# A nanobody interface with a RelE/ParE family toxin

Target, a type II toxin-antitoxin system RelE/ParE family toxin from Micrococcaceae: MTSLRVVTTKQADADINAATDHYVAQGNTKAALGFVDTLEEAKTLLSKHPHLGSLRFAIELNIAEIRAFTLQRFPYIIFYSLFADTIRIHRVLHTARDIPPRFLEN

Starting nanobody (VHH): EVQLVESGGGLVQPGGSLRLSCAASGFLILVSSMSWVRQAPGKGLEWIGRITYKGDTDYNPSLESLVTISRDNSKNTLYLQMNSLRAEDTATYYCARAWLYAERYYSLDGMTVWGQGTTVTVSS

Predicted structure:
């Protein structure tokens, strides 16, 4: 199985920086490091298994082909699309702060 | 407030060495990707190198033999050591916070925060 290229949008990059800065502001450097390590693991996993992300949000948001992958151990969801041989991460959003609860209930 | 402040620039003779510092505030270098970039007078911006949050470095191949990037996480400070300086190394040197996972980490559009720059002049 060929590993796909994983790229991030500028908004996804901003989401990631905001998440790490959030943990740092709480005085939780271990969580900040754990978050970036877990995100790196998720990128690697998705590069090898690009269809692991749920299409649940595509239906509810009426956005075709958007996939969602929930990070292990952290309350964040990676929203990404797959086009040709490239995975494009569009957002990395916190489940409690950045995603309306109605999207999490289904 | 997120800020980057470079220091350590100045006049140095050809063949000399210089260490630049970049003090970060408002975020931690420990969980960040950081880059150095320079701009020679009348020229475009040139990426020098980066250091990842894990401490791994990558350098512009044309500068690799002249520079070393390091950091002191306890001081939240990034460093650029330059050796065997030549007149063509005269430039304003900037540090920048990069997107953590930018695929083209050498691309200037991958930088989120820039410092004001510090000027290095190499002249006999």

The site was mostly helical. One stretch of the target presented Asp13, Ala14, Ile16, Asn17, Asp21 and Val24. Another offered the hydrophobic Ala32, Leu33, Val36 and Leu39 beside the charged Asp37, Glu40 and Lys43, and a strand added Arg5 and Val7. Of the nanobody's binding loops, CDR1 lay over target Val24 and Leu33, CDR2 met Val36 and Asp37, and CDR3 spanned both helical stretches and reached the strand.

Numbering is sequential along each chain and follows no antibody scheme, and substitutions always belong to the binder. All structures and binding effects here came from computation, not from measurement. Each trial was compared with the baseline, the best design up to that point.

## CDR3 and CDR1 against the helices

Trial 1 paired Tyr101Arg with Thr112Met and was strongly disfavored by the calculation. In CDR3, Tyr101 had rested against target Ile16, Leu39, Glu40 and Lys43 and hydrogen bonded to the backbone of Val36, while binder Thr112 only grazed target Asn17. The variant could not be placed reliably on the target. A positive charge may have suited the partly hydrophobic surroundings of position 101 poorly, but neither substitution was tried alone.

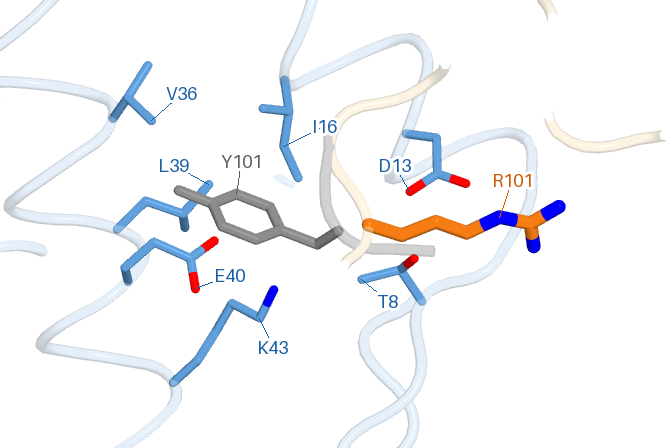
Tyr101Arg near target Ile16, Leu39, Glu40 and Lys43, with the old side chain gray, the new one orange and target residues blue. Only one of the repeated predictions is pictured each time, with dashes for its possible hydrogen bonds; a bond that most other predictions lack is treated as absent in the text.

In trial 2, Val31Asp and Arg97Gln made the nanobody much less likely to bind, by the model. Val31 of CDR1 had covered target Ala32 and Leu33, and Arg97 of CDR3 had formed a salt bridge with target Asp21. No dependable structure emerged, but both changes were plausible liabilities: aspartate is costly to bury against hydrocarbon, and glutamine has no charge to pair with an acid.

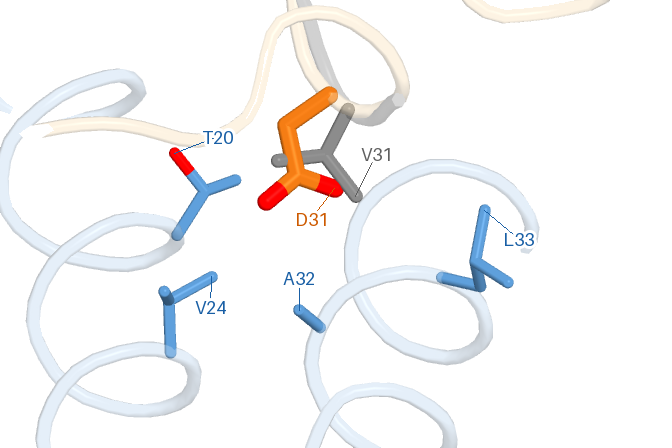
Val31Asp, laid onto the earlier design's pose, near target Thr20, Val24, Ala32 and Leu33.

Tyr101Ile, alone in trial 3, was predicted to be roughly neutral, and the starting design remained the baseline. Isoleucine kept the contact with target Ile16 and added Thr8, but gave up the tyrosine's other partners. Binder Glu103 also lost its salt bridge to target Arg5 and its contact with Val7. The contacts did not explain why these losses cost so little, although the result suggested that a hydrophobic side chain could serve here without a ring.

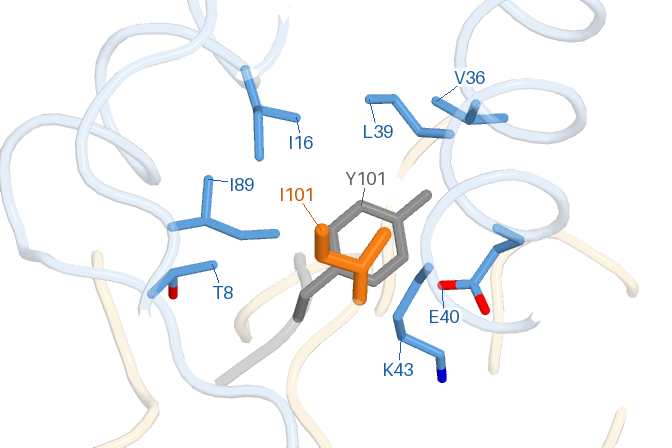
Tyr101Ile among target Thr8, Ile16, Leu39, Glu40 and Lys43.

## Around target Val36 and Leu33

Trial 4, Tyr53Val with Glu103Gln, underperformed in silico. Tyr53 of CDR2 had leaned on target Val36 and hydrogen bonded to Asp37, while Glu103 of CDR3 had paired with target Arg5. The new arrangement was uncertain, but a valine side chain cannot make that hydrogen bond and glutamine cannot make that salt bridge, so either loss could have contributed.

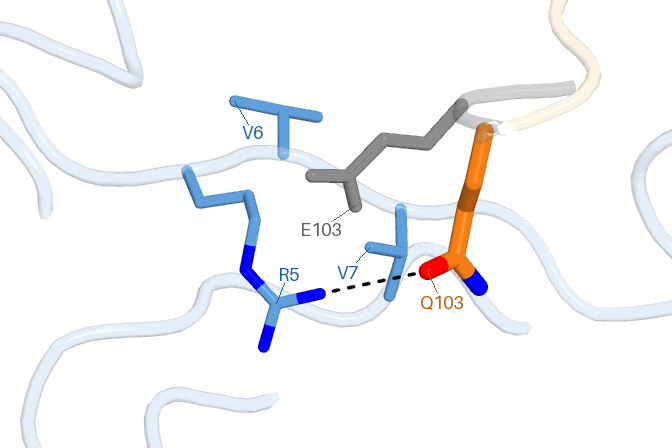
Glu103Gln beside target Arg5, Val6 and Val7.

The calculation also disfavored trial 5, which combined Leu28Val and Leu100Tyr. Leu28 of CDR1 had touched target Val24, and Leu100 of CDR3 had sat against target Ile16 and Val36. Valine may have been too short for the first spot, or tyrosine too bulky for the second, though there was no trustworthy complex in which to check.

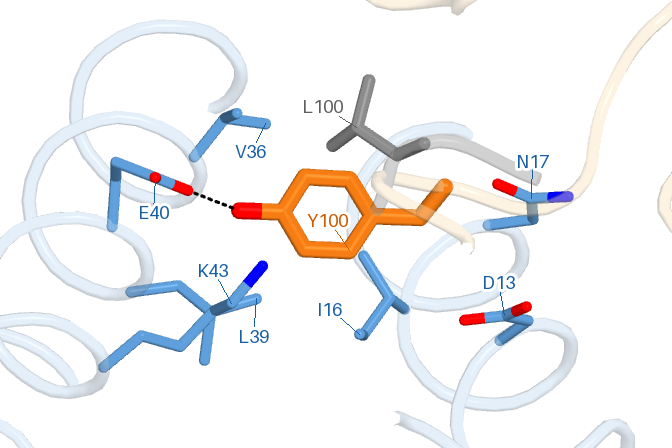
Leu100Tyr near target Asp13, Ile16, Asn17 and Val36.

Trial 6 made the single substitution Tyr53Ile, which was predicted to be deleterious. The variant's position on the target was unresolved. Isoleucine could in principle still have covered target Val36, but it had no hydroxyl to offer Asp37. Hydrophobic bulk alone therefore seemed insufficient at position 53, where a flat ring, a hydrogen-bonding group or both may have mattered.

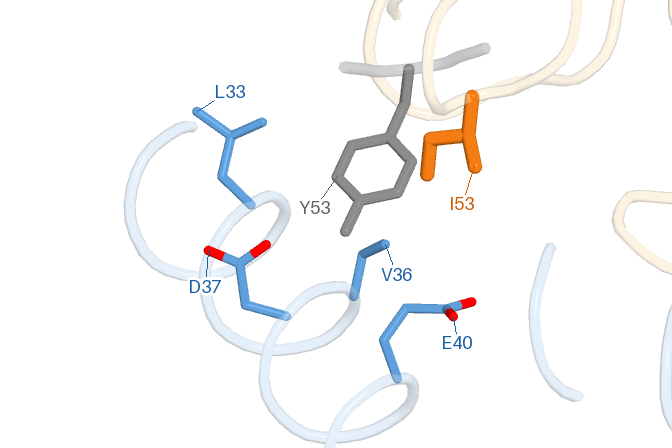
Tyr53Ile beside target Leu33, Val36, Asp37 and Glu40.

With Tyr53Trp and Arg97Lys, trial 7 underperformed by a wide margin in silico. Both substitutions kept the chemical class, yet no reliable complex resulted. Tryptophan is larger than the tyrosine that had fitted beside target Val36 and Asp37. Lysine keeps arginine's charge but lacks the broad guanidinium group that had engaged target Asp21. Shape may have mattered at either site.

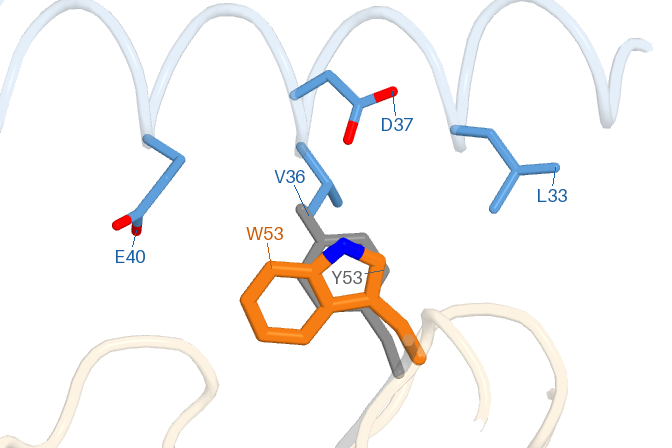
Tyr53Trp with target Leu33, Val36, Asp37 and Glu40.

Trial 8 introduced Leu30Val and Tyr53Lys, a pair predicted to be strongly deleterious. Leu30 of CDR1 had lain against target Leu33, and valine would have had less reach. At position 53, a flexible, charged chain replaced the ring that had covered target Val36. The model gave no firm placement, and this trial alone could not separate the two effects.

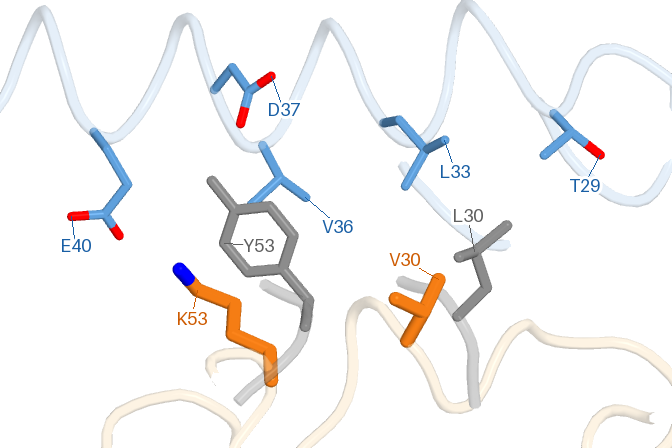
Tyr53Lys and Leu30Val near target Thr29, Leu33, Val36, Asp37 and Glu40.

Phe27His and Leu30Asp, in trial 9, left the nanobody far less likely to bind, by the model. Phe27 of CDR1 had only brushed target Asp21, whereas binder Leu30 had made hydrophobic contact with target Leu33. A carboxylate facing that leucine was a plausible cause, but losing the phenylalanine could also have disturbed the loop, and the bound geometry was uncertain. The baseline was still the starting design.

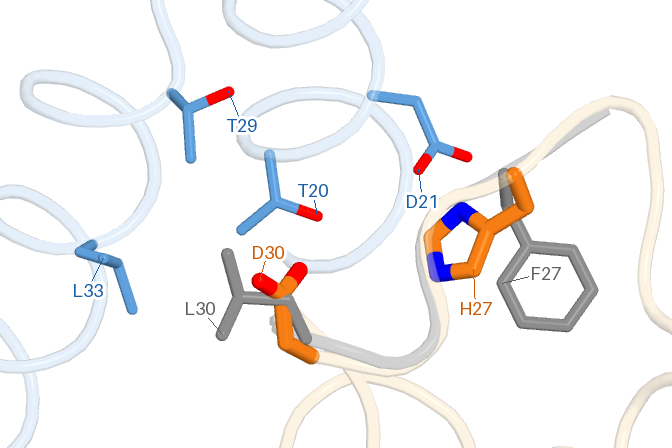
Leu30Asp and Phe27His, laid onto the earlier design's pose, near target Thr20, Asp21, Thr29 and Leu33.

## The charged residues flanking the hydrophobic patch

Trial 10 combined Tyr53His with Trp99Tyr and outperformed the baseline in silico, so both were carried forward. Histidine exchanged the contacts with target Val36 and Asp37 for a hydrogen bond to Glu40. In CDR3, Tyr99 stayed against target Asp13 and Ala14 but no longer covered Asn17 as tryptophan had.

The effects spread beyond these positions. Target Glu40 gained a salt bridge from binder Lys54 and a hydrogen bond from binder Tyr101, which released the backbone of target Val36. Binder Val31 picked up target Val36, while binder Leu100 and Glu103 lost packing against target Ile16 and Arg5, respectively. The polar network around target Glu40 may have driven the gain, but neither substitution could be credited alone.

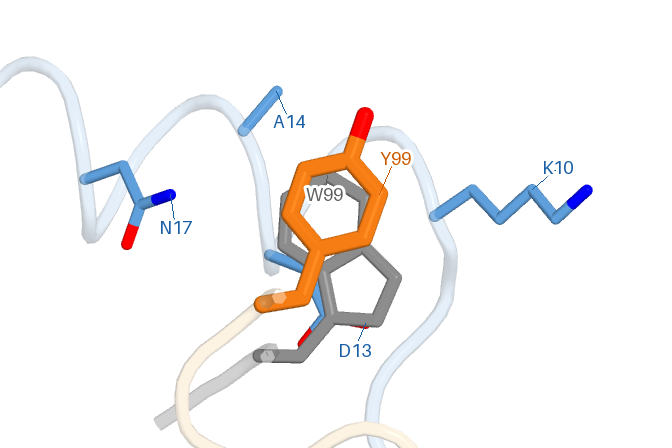
Trp99Tyr beside target Lys10, Asp13, Ala14 and Asn17.

Against this new baseline, Val31Ser with Asp109Lys was disfavored by the calculation in trial 11. Binder Val31 had fitted against target Leu33 and Val36, whereas serine merely skimmed those residues and Thr20. Asp109 of CDR3 had formed a salt bridge with target Lys10, and the like-charged lysine found no steady partner. A new contact between binder Leu28 and target Leu33 apparently did not compensate.

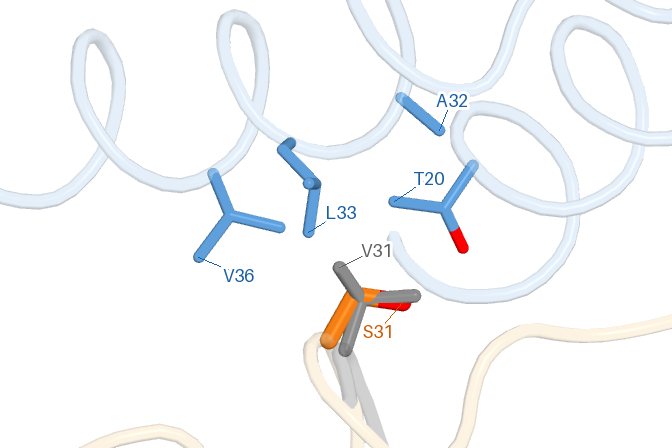
Val31Ser near target Thr20, Ala32, Leu33 and Val36.

Trial 12, Arg97Ala plus Glu103Arg, was predicted to be highly deleterious. Alanine removed a side chain that had lain along target Asn17 and paired with Asp21. Arginine at position 103 put a positive charge where glutamate had paired with target Arg5. The complex could not be modelled with confidence, but lost charge complementarity was a reasonable inference.

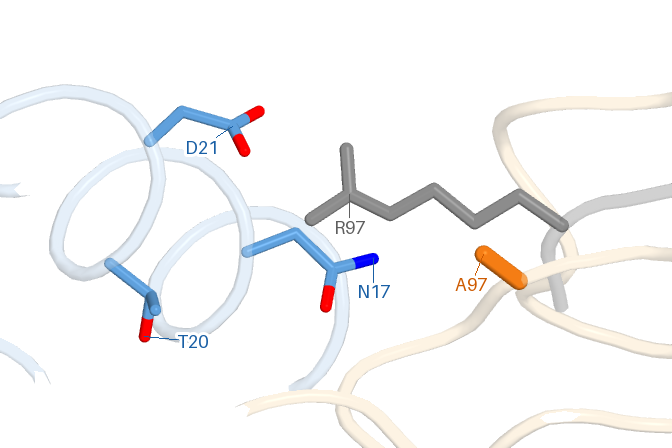
Arg97Ala beside target Asn17, Thr20 and Asp21.

## CDR3 along target Lys10 to Asn17

The calculation favored Gly110Ser with Thr112Asp in trial 13, and both CDR3 substitutions joined the baseline. Position 110 had no lasting contact with the target before or after. Asp112, however, hydrogen bonded to target Asn17, which threonine had scarcely reached. A carboxylate is a good acceptor for an amide, so this bond offered a likely explanation, although serine could also have helped by restricting the loop.

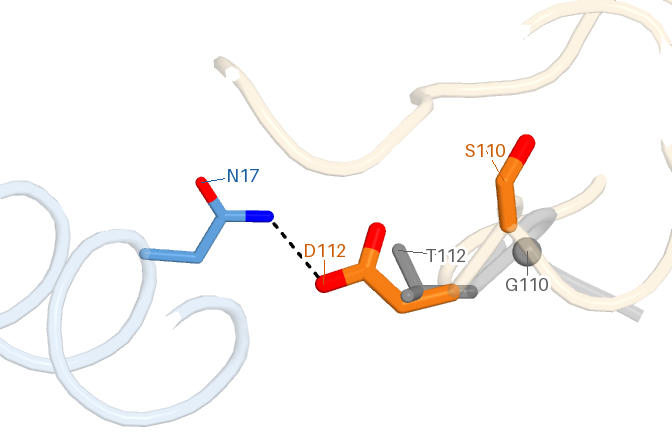
Thr112Asp and Gly110Ser with target Asn17.

Trial 14 brought in Gly26Asn and Tyr99Arg and underperformed severely in silico. Position 26 of CDR1 remained in only marginal contact with target Asp21 and Val24. Binder Tyr99 had rested on target Lys10, Asp13 and Ala14, and arginine gave up Ala14 while adding a salt bridge to Asp13. Elsewhere, binder Leu100 lost target Val36, and binder Tyr101 gained target Thr8. A new salt bridge was thus no guarantee of improvement. Lost packing, repulsion from target Lys10 or loop strain from replacing glycine may have outweighed it.

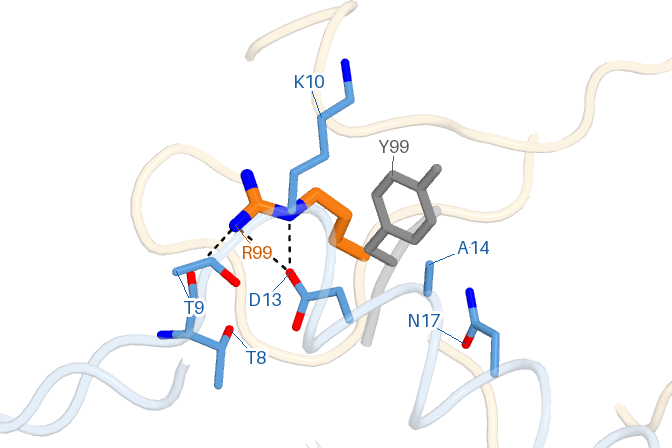
Tyr99Arg near target Lys10, Asp13, Ala14 and Asn17.

Leu30Val and Asp109Ser, in trial 15, left the nanobody about as likely to bind, by the model, and were not kept. Valine still reached target Leu33. Binder Asp109 had only grazed target Lys10 in this baseline, and Ser109 made a backbone hydrogen bond to it. The apparent tolerance of valine hinted that Tyr53Lys had been the larger problem in trial 8, though the two backgrounds differed.

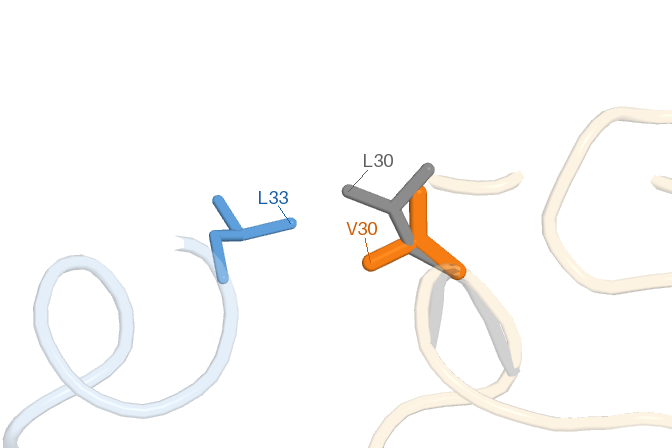
Leu30Val beside target Leu33.

Trial 16 consisted of Ala98Gly alone, which was predicted to be beneficial and entered the baseline. Alanine had made only glancing contact with target Asn17, whereas glycine hydrogen bonded to it through the backbone. Binder Tyr99 meanwhile lost its packing against target Lys10. Removing the methyl group probably gave CDR3 the room or flexibility to bring its main chain into position.

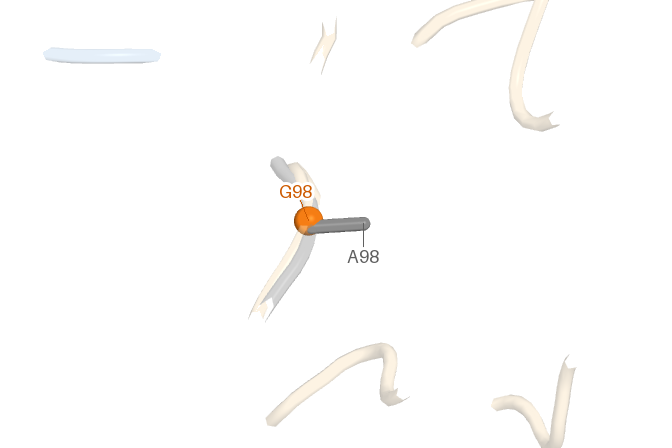
Ala98Gly, with no target residue close enough to be drawn.

## CDR1 over target Thr20 to Leu33

Val31Met, the sole change in trial 17, was heavily disfavored by the calculation. Valine had nestled among target Thr20, Leu33 and Val36, while methionine lay against Ala32 and Leu33. Binder Leu28 lost target Val24, and binder Gly98 lost its hydrogen bond to target Asn17. New contacts from binder Tyr99 to target Lys10 and from binder Glu103 to target Val7 did not make up the difference. The longer side chain seemed to overfill a small space and displace other parts of the interface.

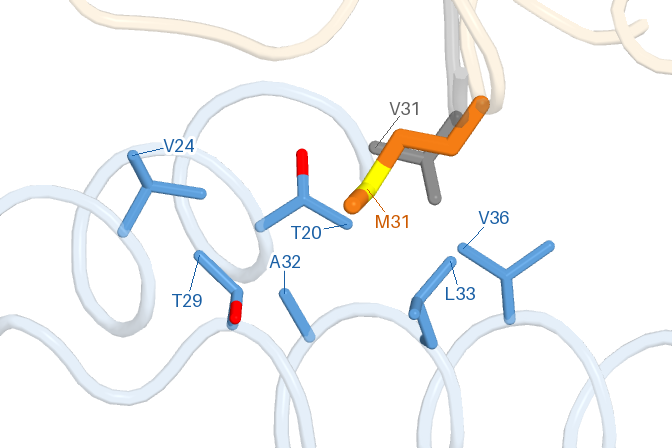
Val31Met among target Thr20, Val24, Ala32, Leu33 and Val36.

In trial 18, Leu28Ile with Gly98Leu underperformed in silico and was not kept. Isoleucine preserved the contacts with target Val24 and Thr29, but Leu98 lost the backbone hydrogen bond to target Asn17. Binder Val31 also came away from target Thr20, although binder Leu100 gained target Ile16 and binder Glu103 gained target Val7. Together with trial 16, this suggested that a side chain at position 98 got in the way, without ruling out a cost from Leu28Ile.

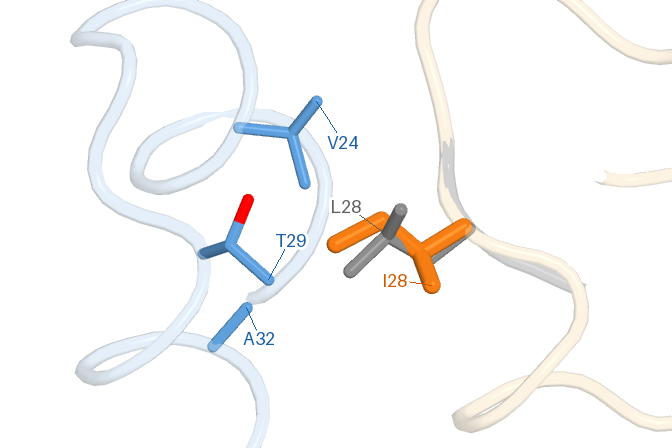
Leu28Ile near target Val24, Thr29 and Ala32.

## The interface as a whole

The best design was the one from trial 16: EVQLVESGGGLVQPGGSLRLSCAASGFLILVSSMSWVRQAPGKGLEWIGRITHKGDTDYNPSLESLVTISRDNSKNTLYLQMNSLRAEDTATYYCARGYLYAERYYSLDSMDVWGQGTTVTVSS

It carried Tyr53His, Ala98Gly, Trp99Tyr, Gly110Ser and Thr112Asp. It far outperformed the starting nanobody in silico, and its interface was predicted with confidence.

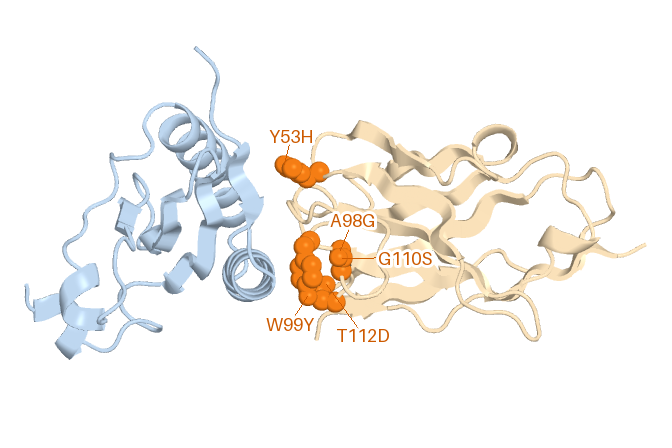
The whole final complex, with the target pale blue, the binder pale orange and the side chains that differ from the start as orange spheres.

On the target's hydrophobic face, the predictions favored closely fitting aliphatic side chains: binder Leu28 on target Val24 and Thr29, leucine or perhaps valine at position 30 on target Leu33, and binder Leu100 on target Val36. Position 31 did best with a compact valine among target Thr20, Leu33 and Val36. Position 101, against target Ile16, accepted either tyrosine or isoleucine.

Around that face, they favored matched polar partners. Binder Arg97 paired with target Asp21, binder Glu103 paired with target Arg5, and binder His53, Lys54 and Tyr101 converged on target Glu40. Target Asn17 was best served by the binder's Asp112 and the unobstructed backbone of Gly98, with the ring of binder Tyr99 resting nearby on target Asp13.

The clearest choices to avoid, each disfavored on its own, were methionine at binder position 31 and isoleucine at 53. Paired substitutions also argued, less directly, against charges at 30, 31, 53, 99 or 101, against added bulk at 98 or 100, and against replacing Arg97 or Glu103.